# Tuning a minibinder against a Pyrobaculum nucleotide binding protein

The target is a CobQ/CobB/MinD/ParA nucleotide binding domain-containing protein from an unclassified Pyrobaculum, possibly just one domain of it. The site is a patch of helices, strands and loops, mixing hydrophobic, polar and charged residues.

Target sequence: MAVLVTSLDGGVGKTTLAAAMAYHAAVDRGQPALLIDADWEKAELSQLARAEHGPGWLSPFLTGEEPRVHKIRDSLYLVPGYDAAEAYQSYDFQISELEKALEAWVEGLPAFAASRGLPPAAIIDTTPTLRLSFLTRLKEKGVRIVFVADVRAVSRVSDIKAEQYASYFRLADAVVVNHTSFFARNAAPYTIRRVPTPKDLHWEAVAKAIIRNRHNRKTVEALLHKVFPAP

Starting binder: SLERAKEALRKARRRGASAEVIYVAFVLFLFYDDEEIKKFLKDLEEEIEELEEKIKDDPDEDDVEELKEMKKESEQLEEVLQ

This is the structural model for those sequences.
Amino acid sequence: MAVLVTSLDGGVGKTTLAAAMAYHAAVDRGQPALLIDADWEKAELSQLARAEHGPGWLSPFLTGEEPRVHKIRDSLYLVPGYDAAEAYQSYDFQISELEKALEAWVEGLPAFAASRGLPPAAIIDTTPTLRLSFLTRLKEKGVRIVFVADVRAVSRVSDIKAEQYASYFRLADAVVVNHTSFFARNAAPYTIRRVPTPKDLHWEAVAKAIIRNRHNRKTVEALLHKVFPAP
Amino acid sequence: SLERAKEALRKARRRGASAEVIYVAFVLFLFYDDEEIKKFLKDLEEEIEELEEKIKDDPDEDDVEELKEMKKESEQLEEVLQ
Repeated sequence: MAVLVTSLDGGVGKTTLAAAMAYHAAVDRGQPALLIDADWEKAELSQLARAEHGPGWLSPFLTGEEPRVHKIRDSLYLVPGYDAAEAYQSYDFQISELEKALEAWVEGLPAFAASRGLPPAAIIDTTPTLRLSFLTRLKEKGVRIVFVADVRAVSRVSDIKAEQYASYFRLADAVVVNHTSFFARNAAPYTIRRVPTPKDLHWEAVAKAIIRNRHNRKTVEALLHKVFPAP
Repeated sequence: SLERAKEALRKARRRGASAEVIYVAFVLFLFYDDEEIKKFLKDLEEEIEELEEKIKDDPDEDDVEELKEMKKESEQLEEVLQ
């Protein structure tokens, strides 16, 4: 079982939502989970988790090395994405090659988890550069798609960009609207209210900041019930 | 429909609506039919009334500010949806 968290824009709170989802699953539900940093533009989740540099999810395709998995909490394990970010930044892999590698990785996820004694349930934080056709193929393989949008970013889009947003909104299993101050629950079934940024940018502090808000906690609970159900 | 959603987005911008109202107008026409939009507006009015009653019994500075924003955004949304 896998849920993929993505967006069209950077800076929309995609990674903080993925961290909050992981925290709620592992800590509040006691549900063992794999957290995968597939954001090859920033590897932000790996940095927030203070993972050491080394082999990540892309390394089997680069060098044949297995990923170094980091236990970041009881019942929660991180597969870092520094290798994919370095490969992207150095132009060693094009976006299409990274998408193919990620697709192969997702297909192999049950075998990987079994061989390592790891949870077969994964939350995958991704780059905002993923193509609609790629996400469609992942969804056909049973991956659930969570699409994150920022209210301000959507409010300023051109007609062309609005069409892109509409296409991703329709594809996604859940749309999450971040940084809201409006109580329009029926129009946006998953909303995350803006919260103060923690001084120490650690993944757990970031996740707790989201979940401490009562509205946000209910949203994360409902979201996980839909896209990451407990066994 | 997408065409109605794009028109709603442009109309909300022309009226100087907040980012959240522009977004909500876009989503309502993208995903919901006229009956669902009507229900959304009714539910929003009920939420405003509930907060008004809460404030009468227990005035709270955050709730008062929230009510002010909700009323402003509700009025903007109604103008866009006309």

The binder had 82 residues, so every higher number below belongs to the target. Its first helix lay against the target's D159 and E163, its second ran past V151, F169 and A187, and its third reached R185.

All structures and outcomes here are unverified predictions from a structural model. Each trial made replacements in the current lead, the best design up to that point.

## Trial 1: V27S+E47Q

Following V27S+E47Q, the target was predicted to be bound better than by the starting design. In the second helix, V27 had only grazed F169 and A187, whereas serine hydrogen-bonded to the A187 backbone. Q47, in the third helix, gave up a salt bridge to R185, and M70 gained contact with F182. The new hydrogen bond may have helped, though neither replacement was tested alone. Both were carried forward.

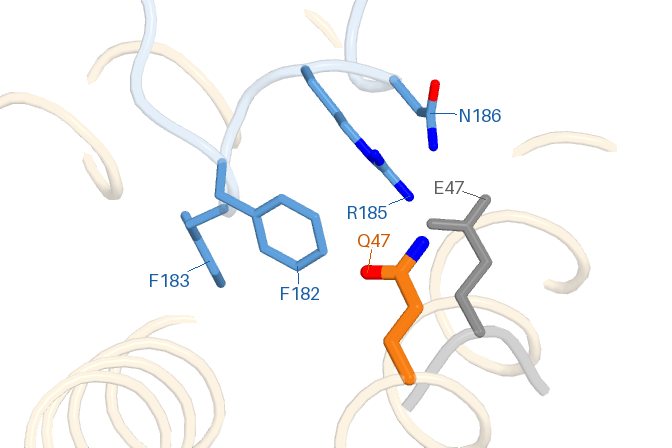
E47Q near the target's F182, R185 and N186, with the old side chain gray, the new one orange and target residues blue. In every panel, a dashed line is a polar contact in that particular model; the text goes by what most predictions agree on, which may be fewer bonds.

## Trial 2: E66G

Here's what E66G did to this binder: it left predicted affinity about the same. E66, in the fourth helix, had rested against F182, which glycine hardly reached. That contact seemed to matter little, and the current lead stayed.

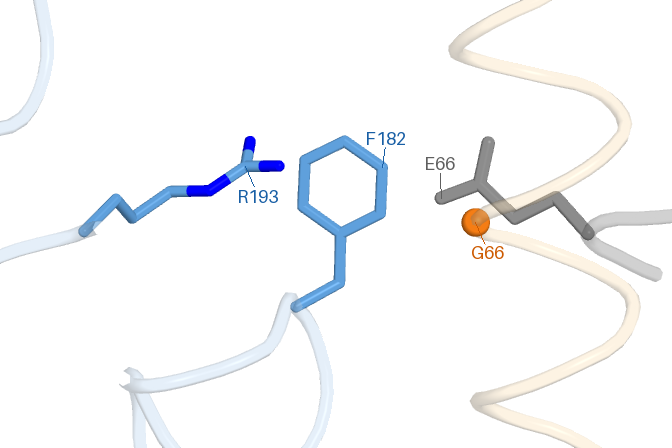
E66G beside the target's F182 and R193.

## Trial 3: E20Q

For variant E20Q, predicted affinity was far higher than the current lead's. The second helix's E20 had touched V151 and hydrogen-bonded to S181. Glutamine kept those contacts, packed against T180 and added hydrogen bonds to the H179 and S181 backbone.

Glutamine has glutamate's reach, but its neutral amide can donate hydrogen bonds as well as accept them, which probably suited this loop's backbone. E20Q joined the current lead.

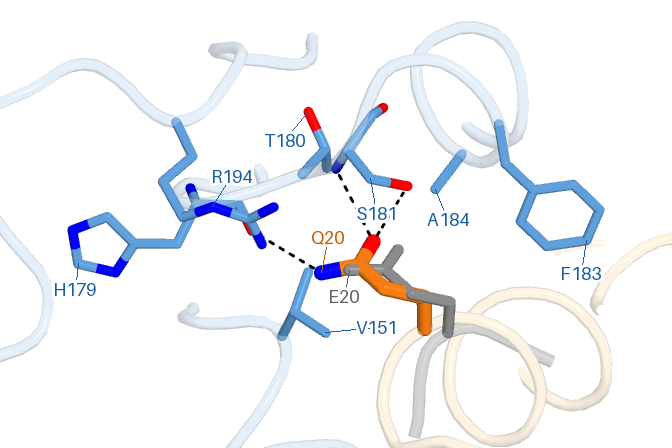
E20Q among the target's V151, H179, T180 and S181.

## Trial 4: F31M+L44F+L77M

With F31M+L44F+L77M, the target was expected to be bound about as well as by the current lead. F31 had nestled among F169, V175, A188 and P189, while methionine only brushed A187. F44 added F182 to leucine's contact with F183, and M77 stayed on F183. Gains may have offset losses, and none of the replacements was kept.

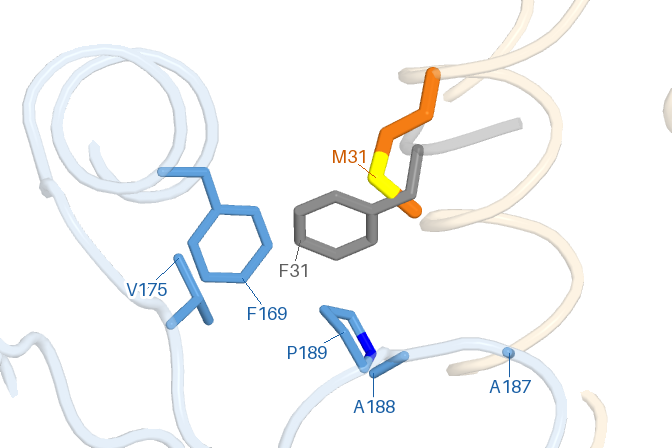
F31M near the target's F169, V175, A187, A188 and P189.

## Trial 5: Q20D+E73N

Q20D+E73N sharply lowered predicted affinity. Aspartate still hydrogen-bonded to S181 but lost glutamine's backbone bonds and its packing on V151 and T180. Position 73 touched F183 either way, so the shorter, charged D20 was the likelier cause. The current lead stood.

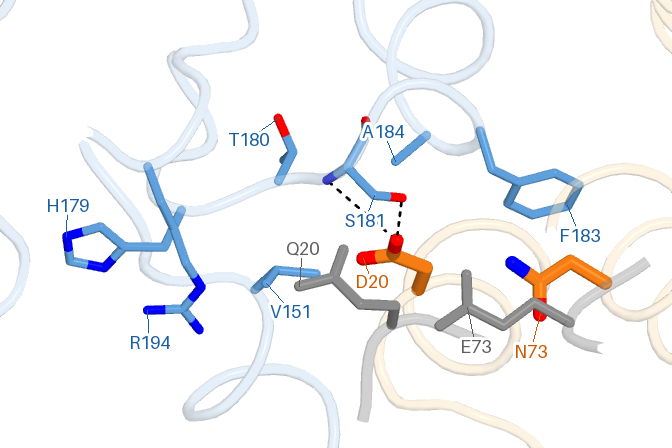
Q20D and E73N with the target's H179, T180, S181 and F183.

## Trial 6: R13I+F31A

Variant R13I+F31A had far lower predicted affinity than the current lead and was dropped. No reliable pose emerged, so its contacts are unknown. The first helix's R13 had hydrogen-bonded to the backbone of S155, R156 and V157, which an isoleucine side chain cannot do. Alanine removed the ring that lay against F169. Either loss, or both, could have been responsible.

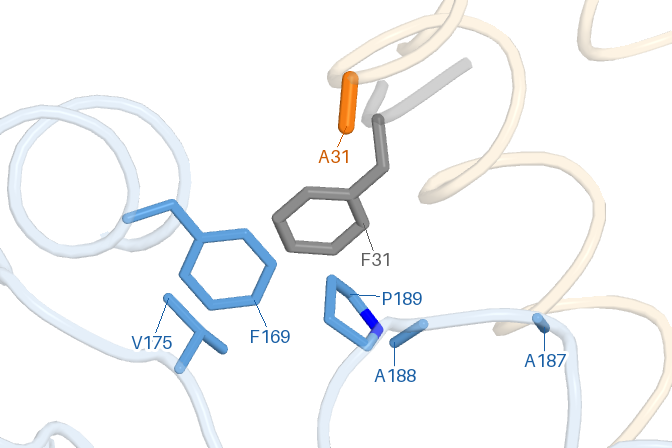
F31A with the target's F169, V175, A188 and P189.

## Trial 7: R13Q+Q20D+Y23V

Following R13Q+Q20D+Y23V, modelled binding was much weaker, and the current lead stayed. Q13 kept backbone bonds to S155 and V157 but lost R156. D20 held S181 but missed H179. In the second helix, V23 kept V151 while trading tyrosine's contacts with V177, A184 and A187 for V154 and S155. Q20D was again a suspect, though not isolated.

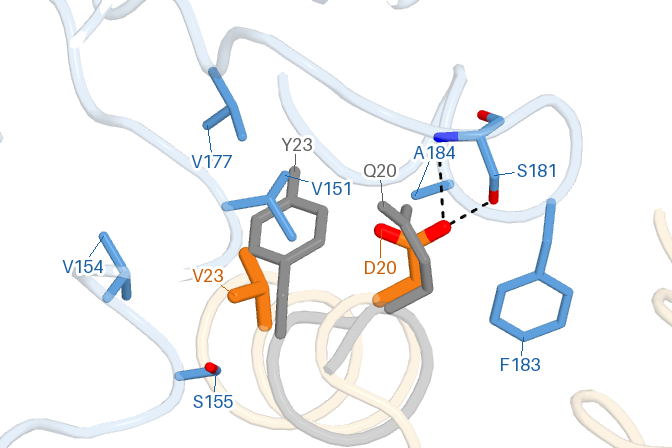
Q20D and Y23V near the target's V151, V154, S155 and S181.

## Trial 8: E66K+E69D

E66K+E69D left predicted affinity essentially unchanged and was not kept. Lysine touched F182 as glutamate had, and position 69 made no lasting contact in either form. Position 66 had now tolerated both charge reversal and glycine, suggesting an undemanding edge of the interface.

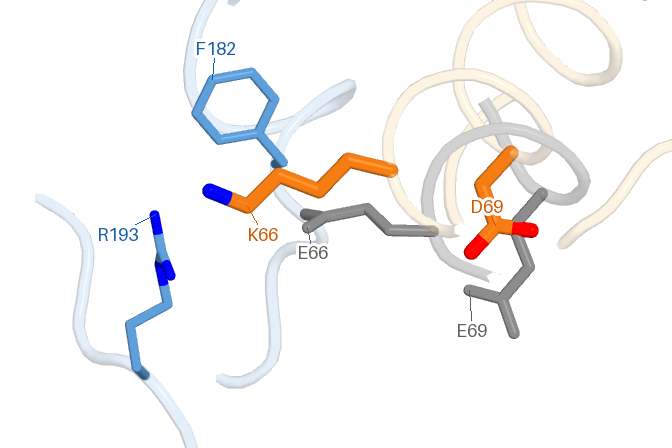
E66K and E69D with the target's F182 and R193.

## Trial 9: Q20W+Y32H

For Q20W+Y32H, computed affinity was far below the current lead's, so the pair was discarded. Tryptophan packed broadly, from V151 to A187, but made none of glutamine's hydrogen bonds. Y32, in the loop after the second helix, had bonded to the N186 and A188 backbone, while histidine made no steady contact. Extra bulk apparently could not make up for the lost polar contacts.

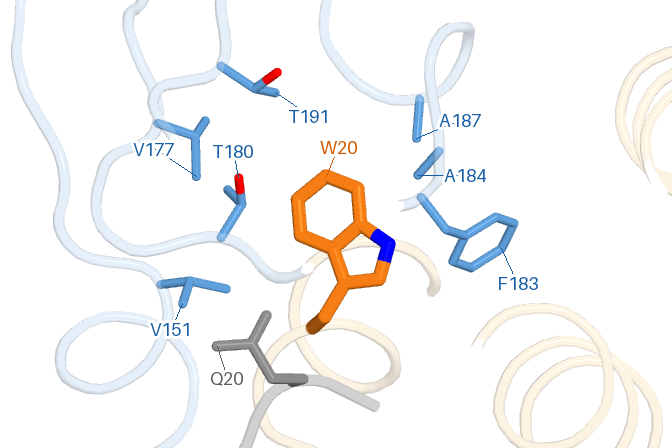
Q20W among the target's V151, T180, F183, A184 and A187.

## Trial 10: F26I+S27V+M70W

After F26I+S27V+M70W, the target was predicted to be bound far worse, and the current lead remained. Previously F26 had packed on V154 and A162, S27 had bonded to the A187 backbone, and M70 had touched F182. The variant could not be placed with confidence, so contacts cannot explain the result. Valine at 27 had been compatible with a pose in the starting design, so it was unlikely to be the whole story.

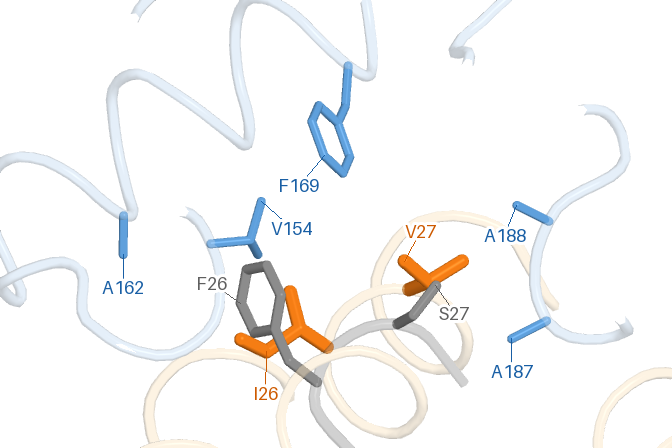
S27V and F26I with the target's V154, A162, F169 and A187.

## Trial 11: K6Y+F26H

K6Y+F26H lowered predicted affinity and was set aside. In the first helix, Y6 hydrogen-bonded to D159 but gave up lysine's salt bridge to E163, and the R10 bridge to D159 also disappeared. The smaller, more polar H26 lost A162 and scarcely touched V154. Poorer charge pairing and looser packing were both plausible causes.

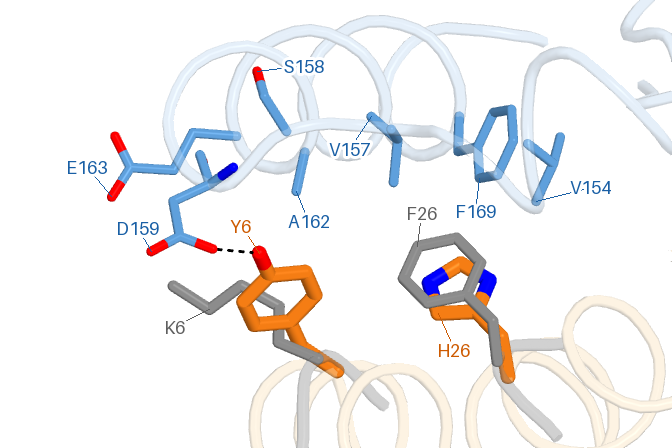
K6Y and F26H near the target's V154, D159, A162 and E163.

## Trial 12: V24L

Variant V24L showed far lower predicted affinity than the current lead and was rejected. Valine had fitted against F183, A184 and A187, whereas leucine touched only F183. Nearby, Q20 lost its bond to H179 and V21 lost F183. The two target alanines probably let the second helix approach closely, leaving no room for even one more carbon.

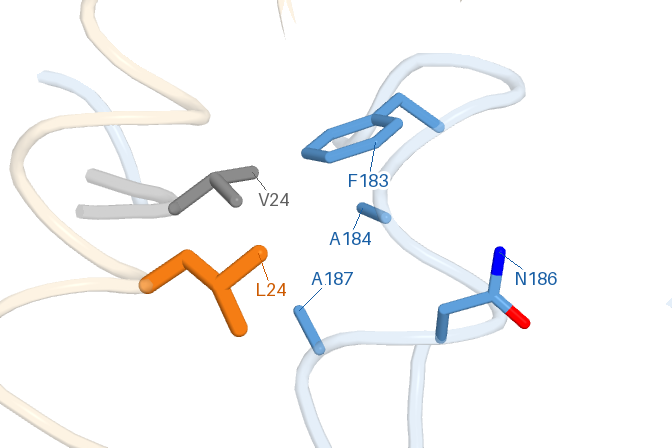
V24L against the target's F183, A184 and A187.

## Trial 13: L2V+I22E

Following L2V+I22E, modelled binding was weaker, so the current lead stayed. At the start of the first helix, V2 kept A166 but lost leucine's contact with E163. E22 touched S155 just as isoleucine had. Placing a charge there may have been costly, but these small contact changes did not settle it.

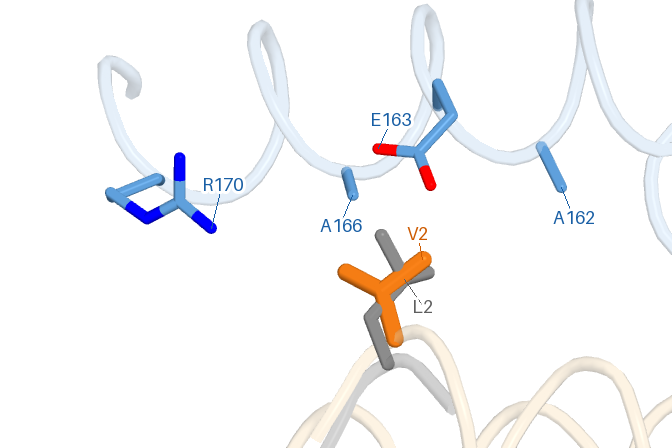
L2V near the target's E163 and A166.

## Trial 14: R13K+Q20D

R13K+Q20D cut predicted affinity steeply and was not kept. Lysine retained the V157 backbone bond but lost arginine's bonds to S155 and R156. D20 again bonded to S181 while missing H179 and the packing on V151 and T180. Both positions lost contacts, so this trial could not separate them.

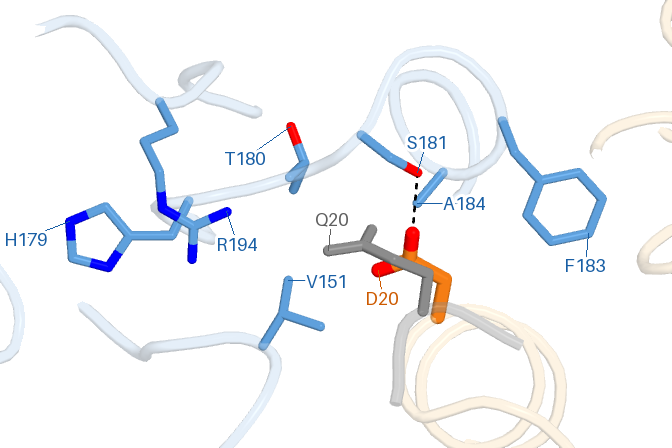
Q20D near the target's V151, H179, T180 and S181.

## Trial 15: R13K+Y23V+K39A

For R13K+Y23V+K39A, predicted affinity was higher than the current lead's. K13 again bonded only to V157, and V23 settled against V151, V154 and S155, where a compact hydrophobic side chain may have fitted better. Position 39, in the third helix, had no steady target contact before or after. Elsewhere, D43 gained a salt bridge to R185, while S27 lost its bond to A187.

No single replacement could take the credit, and all three were carried forward. R13K and Y23V had each appeared earlier alongside Q20D, which may have masked any benefit.

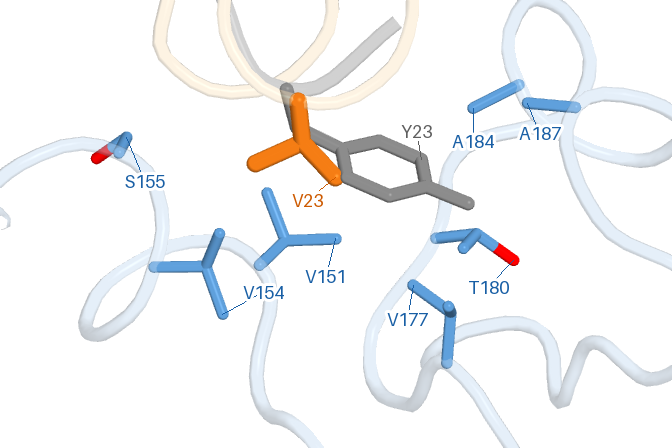
Y23V among the target's V151, V154, S155 and V177.

## Trial 16: Q20D

With Q20D alone, the target was expected to be bound far worse than by the current lead, which stayed. Aspartate kept a bond to S181 but lost glutamine's backbone bonds, while the Y32 bond to A188 and the D43 bridge to R185 also vanished. This isolated the replacement: aspartate was probably too short for the loop and, like glutamate, lacked a hydrogen bond donor.

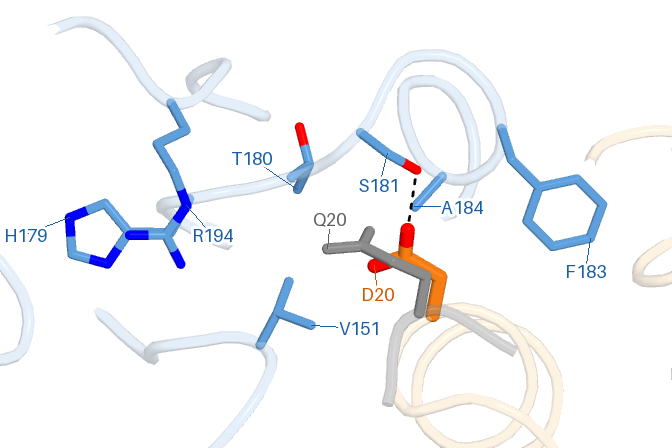
Q20D with the target's H179, T180, S181 and A184.

## Trial 17: K6L

K6L kept predicted affinity about level and was not adopted. Leucine gave up the salt bridge to E163 but packed against both A162 and E163. That bridge therefore looked replaceable, suggesting that its loss alone did not explain trial 11.

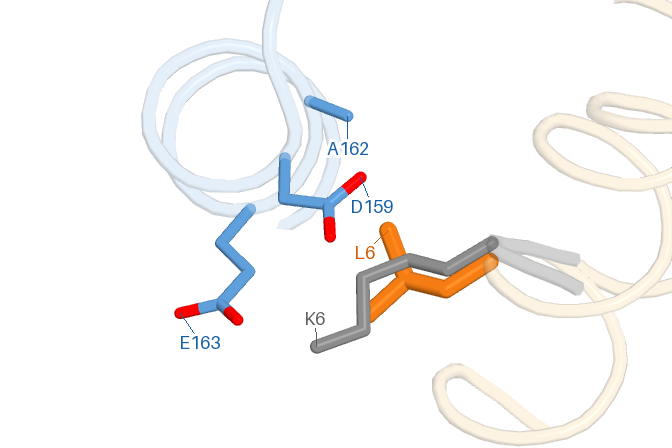
K6L near the target's D159, A162 and E163.

## The final design

The best design came from trial 15 and carried R13K+E20Q+Y23V+V27S+K39A+E47Q. Its predicted binding was far stronger than the starting design's, with a confidently modelled interface.

Final binder: SLERAKEALRKAKRRGASAQVIVVAFSLFLFYDDEEIKAFLKDLEEQIEELEEKIKDDPDEDDVEELKEMKKESEQLEEVLQ

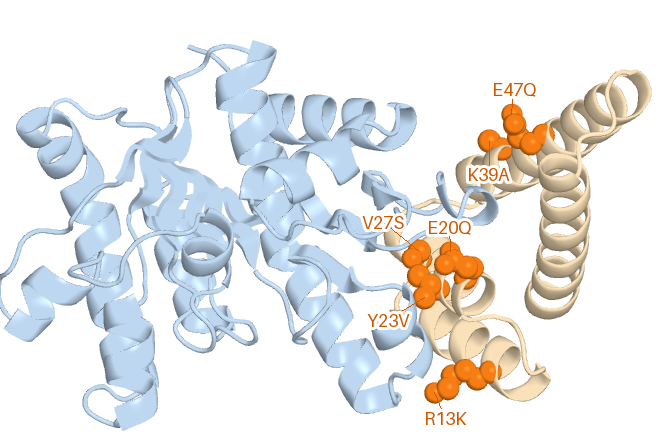
The final complex, with the target pale blue, the binder pale orange and side chains that differ from the start as orange spheres.

## What this target wants from a binder

The predictions most clearly favored two features of the binder's second helix. One was glutamine at 20, long and neutral, bonding to the target's H179 and S181. The other was compact valine at 24, against F183, A184 and A187. They argued against either acid at 20 and leucine at 24, and probably against tryptophan at 20.

Evidence elsewhere came mostly from combined replacements. It favored a hydrogen bond donor at 13 for the V157 backbone, hydrophobic residues at 22 and 23, phenylalanine at 26 against V154 and A162, serine at 27, a sizeable nonpolar residue at 31, and tyrosine at 32 for the N186 and A188 backbone.

Charge seemed more negotiable. The final model paired R10 with the target's D159 and D43 with R185, but position 6 accepted leucine, and position 66 tolerated everything tried. Overall, the predictions favored a close-fitting second helix with polar groups that reach the target's loop backbone.